The starting design is an antibody Fv modelled against Elongin-A, on a site made of helices and the loops beside them. Both the structures and the binding outcomes here come from computation rather than measurement.

Target: MMRRDQIRAHKRPTPTLVDLCVQKVIHNVRYLGNVGSFDQHMLEQILPHCTADQLMHVEKSTKGRDLSPVTDKLWKKFFEKQFGTNSTDEVIKRMKEKRVSFRWMQLFESLMGK

Starting design: VH: EVKLVESEGGLVQPGSSMKFSCTASGFTFSGYFMAWVRQVPGKGLEWVANIFPDGSRTDYLDSLKSRFIISRDNAKNILYLQMSSLKSEDTATYYCARNFIFEGLGYWGQGTTLTVSS VL: DIVMTQSQKFMSTSVGDRVSVTCKASQNVDRFFAWYQQKPGQSPKALIYSASFRYSGVPDRFTGSGSGTDFTLTINNVQSEDLAYFCQQHYGRKLTFGGGTKLEIK

Computed backbone of the complex, before any changes:
């Protein structure tokens, strides 16, 4: 026998088919490879769940598409987590001073190997 | 003004241990990678070791990994190189250098000489 | 490991000349590449970073070029000092150097 409160819980939005598919992919993110066919919205939902190693594998497996519009901010977060806020701020400052531009994936990769 | 000053060098016997220090000033030491590079007289430069800004990670020339330890004290702005089981092949001038990812080794100390001889 | 090769160990030149020092990487190092100068009896001095950018205070007669595997340091108006030039990659965690190129100035 459901109470009135339990009936109101059933009014909560039901996940769309897209939401359920995205959750399935997130659960299996360790198997991701080439994501060139994914739309940007799906990438924005899925890729934040990758570890740095998993995201690097996705980047290297995806041919013919620049993922940096979605991933560059994720790589900056990985860099900051690994090397701290002070180092991250110094990199930004030094890139501006030296008039060089690197993607955060390149910077992260140069320090972590591969 | 960035300054890196290595501790005094020395003459030691094979099998001995030695520790170099490098005192840093003129920059935020804890924000930079640091490296040791060595040079046998009349020879090229050989990278010895690298250490992350927070000291959490180190990398070594493979042949030195078992005998050399790089470390840092960010409170005192000092970089160290602990060398053990020294061999005559380790005879060289050792340089302390400030490392930053896309800049490489932008600043170098004046070097300190280790001589390993019986 | 990434091997850096400077095929010319020794080069003869004269004051005022233009000379090119070359360096080849065994694999792609992108622009994570630097040049250093060393005078006899002195520590190395940084010249070029990111393959083509001069460090502060480095005269514009030094020009770095290349990316990936093939790099060149061009020196215009060579000065009257014996100098050695070393290339270095820092793409990975290990920081390997080339064997060096020594200019003999007449």

Heavy and light chain residues carry the prefixes H: and L:, numbered sequentially along each chain; residues without a prefix are the target's.

CDR-H3 lays H:F100, H:I101 and H:F102 across a surface that includes V91, R94, M95 and L107, while H:E103 forms a salt bridge with R94. The light chain covers the loop from R99 to F102 and the helix from Q106 onward. Each new design is compared with the parent, the best one so far.

## Design 1: L:F32E

In CDR-L1, L:F32 rests against F102, Q106, L107 and S110. Can glutamate take its place?

Result: Predicted affinity falls sharply, and no reliable bound structure emerges. A charge probably costs too much to bury beside the greasy F102 and L107. The parent stays.

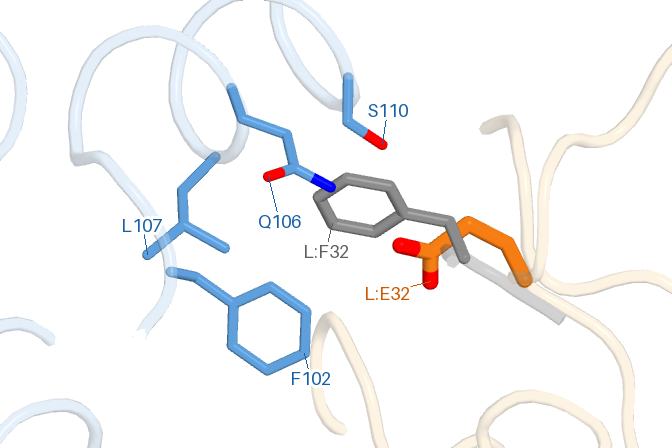
L:F32E near F102, Q106, L107 and S110, with the old side chain gray, the new one orange and target residues blue. Here and below, any dashes link polar atoms that lie close in one sampled model; some don't hold up in repeat predictions, and the text doesn't count them.

## Design 2: L:D30Y and L:F53H

L:D30 in CDR-L1 hydrogen-bonds to Q106, and L:F53 in CDR-L2 touches V100. What happens with tyrosine and histidine there?

Result: The pair is predicted to strengthen binding and becomes the parent. L:Y30 packs against Q106, while L:H53 keeps V100 and adds a hydrogen bond to the R99 backbone. Elsewhere, L:Y91 gains Q106 and H:F52 loses F83. Either mutation could account for the improvement.

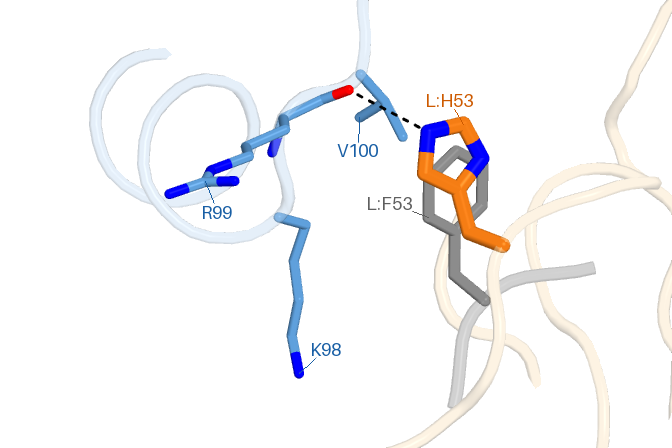
L:F53H beside K98, R99 and V100.

## Design 3: L:F32N

Would uncharged asparagine suit the place L:F32 holds among F102, Q106, L107 and S110?

Result: Computed binding goes down steeply, with no dependable pose, so the mutation is dropped. Charge is apparently not the whole problem: a neutral amide also seems too polar for this patch.

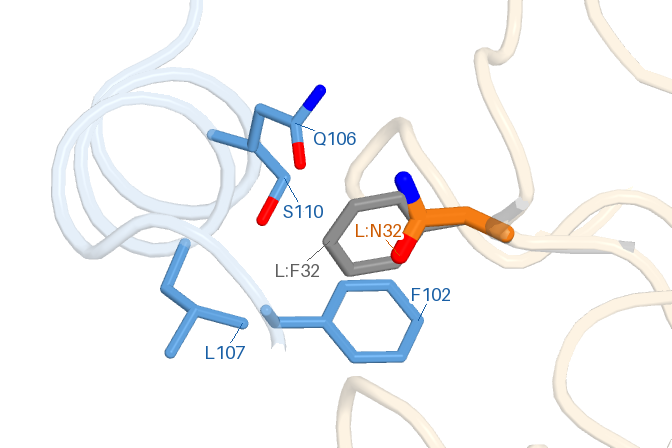
L:F32N with F102, Q106, L107 and S110.

## Design 4: L:Y91F

L:Y91 in CDR-L3 lies along Q106, E109 and S110 and hydrogen-bonds to E109. What does removing its hydroxyl do?

Result: Predicted affinity rises, and L:F91 is carried forward. The ring keeps the same neighbors without the hydrogen bond. That bond may not have repaid the cost of stripping water from the hydroxyl and the carboxylate.

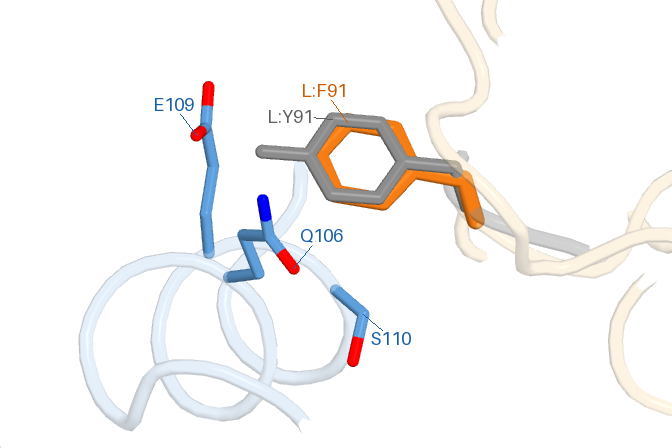
L:Y91F against Q106, E109 and S110.

## Design 5: L:F32T

Threonine is small and branched, with a methyl and a hydroxyl. Can it stand in for L:F32 against F102, Q106, L107 and S110?

Result: The mutation is predicted to be very damaging, and the complex cannot be modelled with confidence. Threonine likely offers too little nonpolar surface, so L:F32 remains.

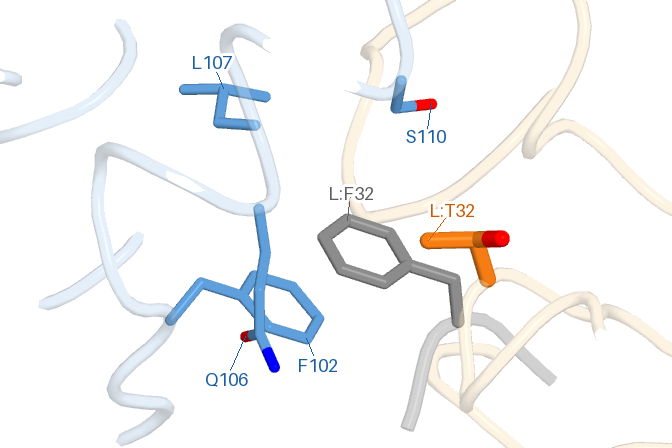
L:F32T amid F102, Q106, L107 and S110.

## Design 6: H:I101L

H:I101 in CDR-H3 contacts L107 and L111. Does moving its branch point matter?

Result: Leucine is predicted to be tolerated, with no real gain, and the parent is kept. H:L101 touches V91 and L111, while H:F102 picks up L107. The hydrophobic contacts seem simply to be redistributed.

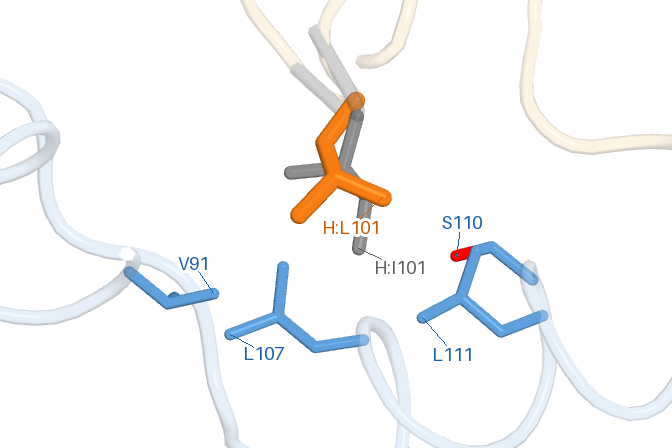
H:I101L among V91, L107, S110 and L111.

## Design 7: L:F91L

L:F91 spans Q106, E109 and S110. Will leucine, hydrophobic but without a ring, do the same job?

Result: This design is far inferior by the score and is set aside. L:L91 reaches only S110, and L:Y30 loses Q106, although L:R93 gains L111. A broad, flat ring appears necessary to cover this face of the helix.

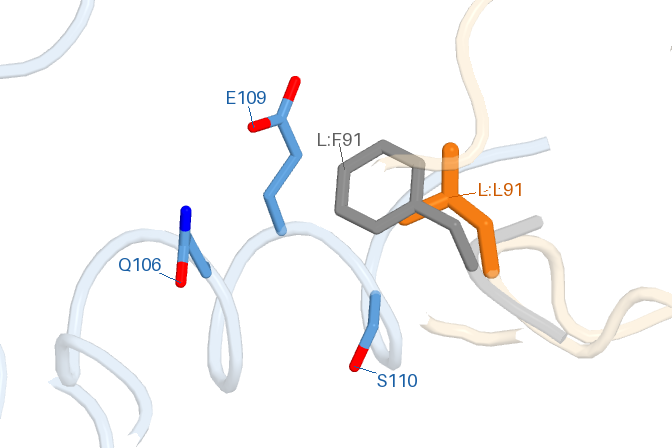
L:F91L alongside Q106, E109 and S110.

## Design 8: H:R57L

In the parent, H:R57 of CDR-H2 hydrogen-bonds to the L111 backbone. How does leucine compare?

Result: It is predicted to weaken binding greatly, so arginine stays. H:L57 finds no lasting contact. The light chain shifts too: L:H53 loses its bond to R99 and L:Y49 loses V100, while L:H90 gains a backbone bond to S110 and L:R93 meets L111. The arginine may anchor the end of the helix and so steady the whole pose.

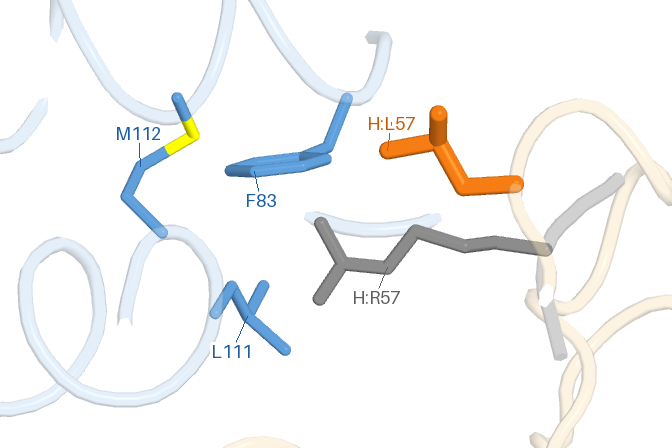
H:R57L near F83, L111 and M112.

## Design 9: L:R31K

L:R31 in CDR-L1 leans on F102. Is lysine any different?

Result: Computed binding is essentially unchanged, as is the parent. L:K31 touches F102 too, suggesting that either long, positively charged side chain can serve.

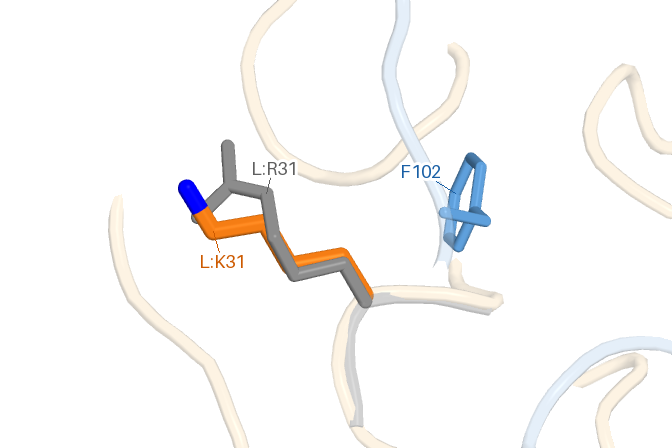
L:R31K next to F102.

## Design 10: L:F91Y and L:R93Y

In CDR-L3, L:F91 covers Q106, E109 and S110, and L:R93 now touches G113. What if both become tyrosine?

Result: Predicted affinity falls, and neither is adopted. L:Y91 restores the hydrogen bond to E109, and L:Y93 stays on G113. Undoing design 4 could explain the loss, so the effect of L:R93Y alone is unknown.

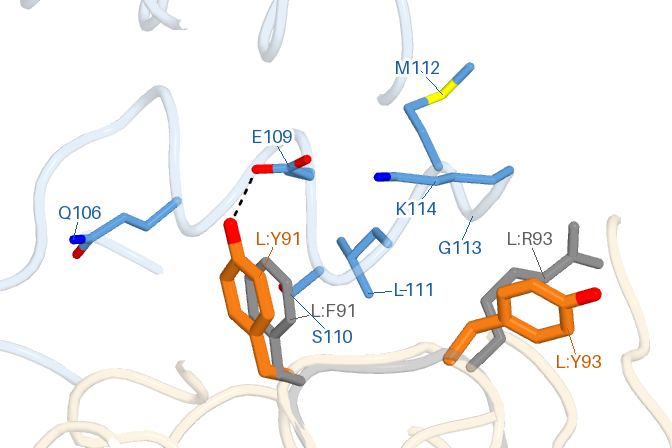
L:F91Y and L:R93Y with Q106 and the stretch from E109 to K114.

## Design 11: L:F32I

How does isoleucine fare where L:F32 meets F102, Q106, L107 and S110?

Result: The design is about level with the parent by the score and does not replace it. L:I32 touches only F102, while H:F102 gains L107 and gives up K98. Given the glutamate, asparagine and threonine outcomes, this position seems to need hydrophobic bulk more than an aromatic ring.

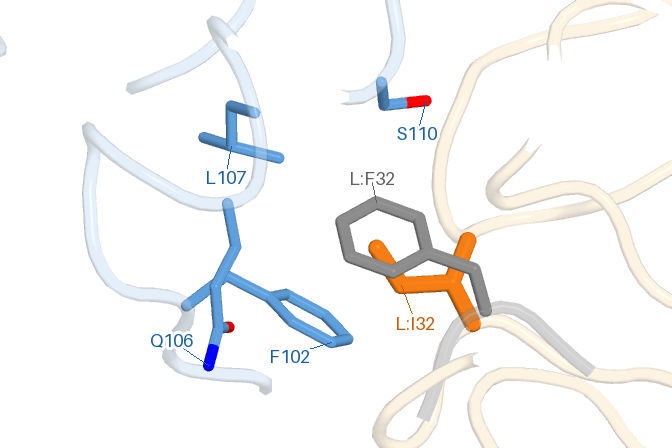
L:F32I facing F102, Q106, L107 and S110.

## Design 12: H:E103Q

H:E103 in CDR-H3 sits against K98. What follows from swapping its acid for an amide?

Result: Computed binding goes down, so glutamate is retained. H:Q103 still touches K98, and the contacts alone do not explain the drop. Losing a negative charge near the basic R94 and K98 is a plausible cause.

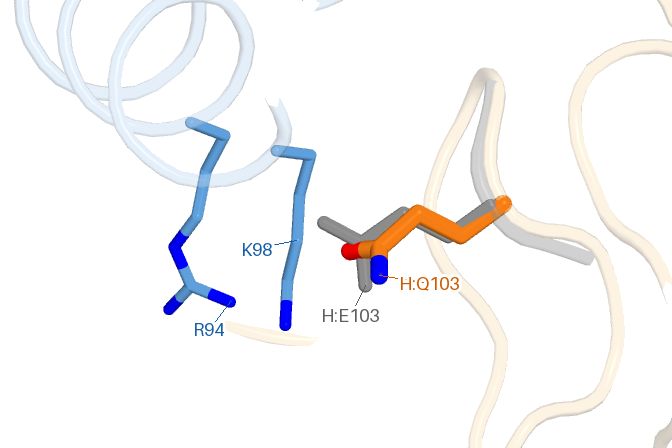
H:E103Q beside R94 and K98.

## Design 13: L:Y30R

L:Y30 packs against Q106, with the acidic E109 nearby. Does arginine suit this spot?

Result: The mutation is predicted to be severely damaging and is discarded. Yet L:R30 keeps Q106 and forms a salt bridge with E109, and L:R93 gains L111. These contacts do not account for the loss; perhaps an exposed ion pair is worth less than the ring's packing.

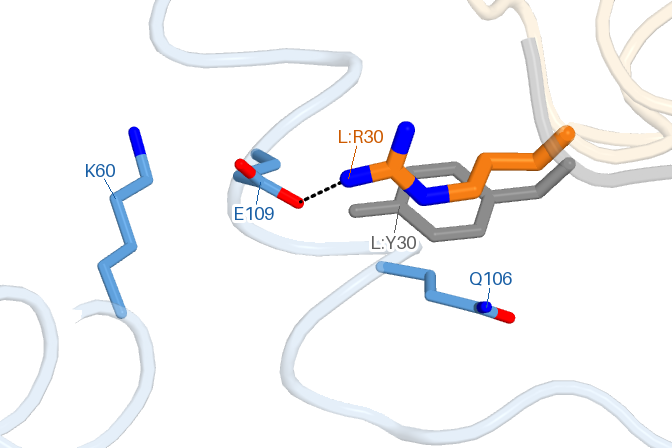
L:Y30R with K60, Q106 and E109.

## Design 14: H:F100W

H:F100 in CDR-H3 lies on V91 and R94. What does the larger ring of tryptophan do here?

Result: The mutation is predicted to be advantageous, giving a new parent. H:W100 has the same partners. Its wider indole probably covers them more fully, and may interact better with the arginine's positive charge.

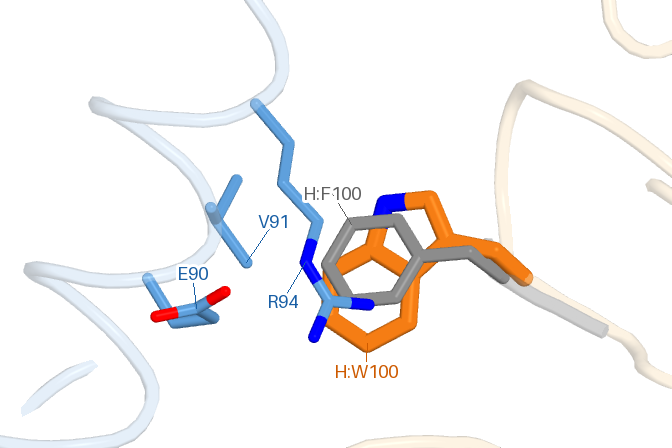
H:F100W by E90, V91 and R94.

## Design 15: L:Y30N

Can asparagine, an amide like the Q106 that L:Y30 rests on, replace the tyrosine?

Result: Predicted affinity falls a long way and no trustworthy pose is found, so L:Y30 stays. Losing the ring's packing may contribute, but the starting design has a pose with the similarly small aspartate, so size cannot be the full explanation.

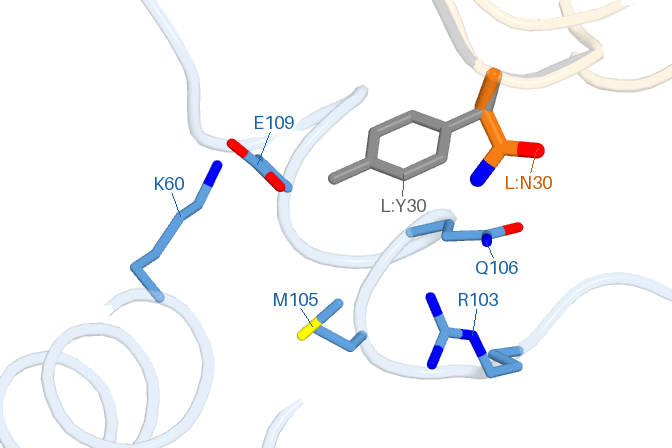
L:Y30N laid onto the earlier design's pose, with K60, R103, M105, Q106 and E109.

## Design 16: L:G92S

L:G92 in CDR-L3 only grazes S110. Does giving it a serine side chain make a difference?

Result: Computed binding holds about steady, and the parent stands. L:S92 makes no persistent contact, though L:F91 gains a backbone hydrogen bond to S110 and L:R93 bonds to the L111 backbone. The loop seems to adjust without net benefit.

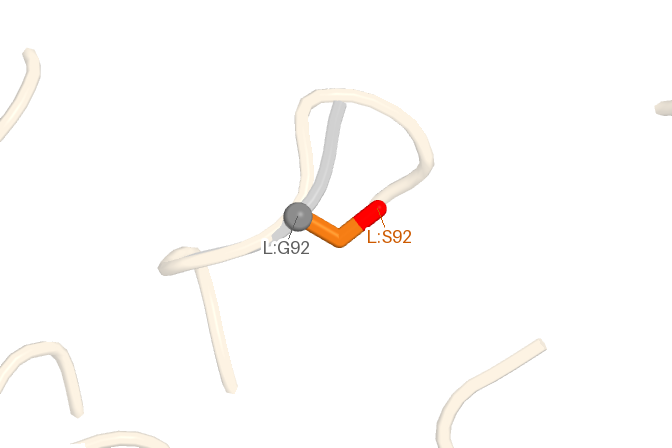
L:G92S, with no target residue close enough to be drawn.

## Design 17: H:I101L and L:H90N

H:I101 now touches L111, while L:H90 in CDR-L3 has no stable target contact. What do leucine and asparagine do together?

Result: The pair is predicted to be tolerated but is not carried forward. H:L101 contacts L107 and L111, and L:N90 brushes S110. H:F52 gains L111, H:F102 gains L107, and L:F91 forms a backbone bond to S110. Extra contacts evidently need not raise predicted affinity.

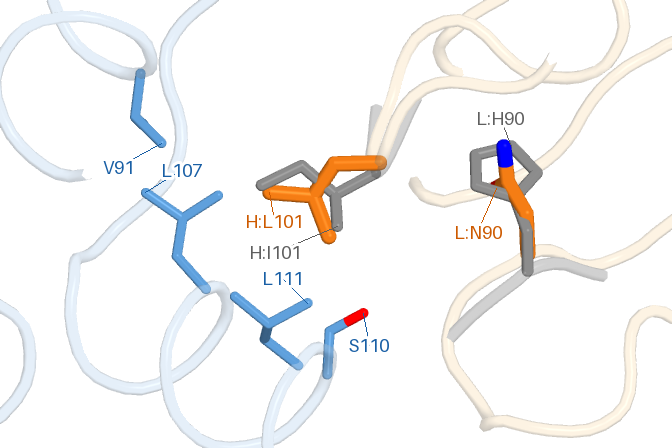
H:I101L and L:H90N with V91, L107, S110 and L111.

## What this target wants

The best design overall is design 14, carrying L:D30Y, L:F53H, L:Y91F and H:F100W. It is far superior to the start by the score, and its interface is modelled with confidence.

Final design: VH: EVKLVESEGGLVQPGSSMKFSCTASGFTFSGYFMAWVRQVPGKGLEWVANIFPDGSRTDYLDSLKSRFIISRDNAKNILYLQMSSLKSEDTATYYCARNWIFEGLGYWGQGTTLTVSS VL: DIVMTQSQKFMSTSVGDRVSVTCKASQNVYRFFAWYQQKPGQSPKALIYSASHRYSGVPDRFTGSGSGTDFTLTINNVQSEDLAYFCQQHFGRKLTFGGGTKLEIK

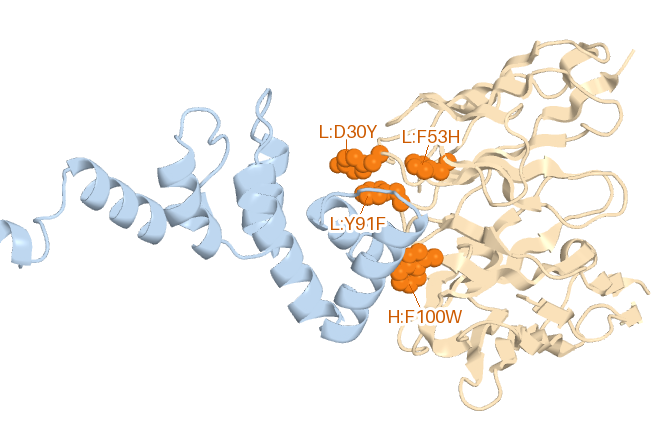
The whole final complex, with the target pale blue, the binder pale orange and side chains that differ from the start as orange spheres.

The predictions favor broad hydrophobic side chains on the target's helices: tryptophan at H:100 over V91 and R94, phenylalanine at L:91 along Q106, E109 and S110, and tyrosine at L:30 on Q106. L:32 needs nonpolar bulk against F102, from phenylalanine or isoleucine, and H:101 accepts isoleucine or leucine on L111. H:F102 is also central, spanning R94 to F102, but no substitution tests it.

Among polar residues, the predictions favor arginine at H:57, bonded to the L111 backbone, and glutamate at H:103, which forms a salt bridge with K98 in the final model. L:H53 bonds to the R99 backbone, though its own contribution is never isolated. L:31 takes arginine or lysine.

The changes predicted to weaken binding, and so to avoid, are polar residues at L:32, arginine or asparagine at L:30, leucine at L:91 or H:57, and glutamine at H:103. Reaching for E109 is also unrewarded: both the hydrogen bond from L:Y91 and the salt bridge from L:R30 come with lower computed binding than plain ring packing.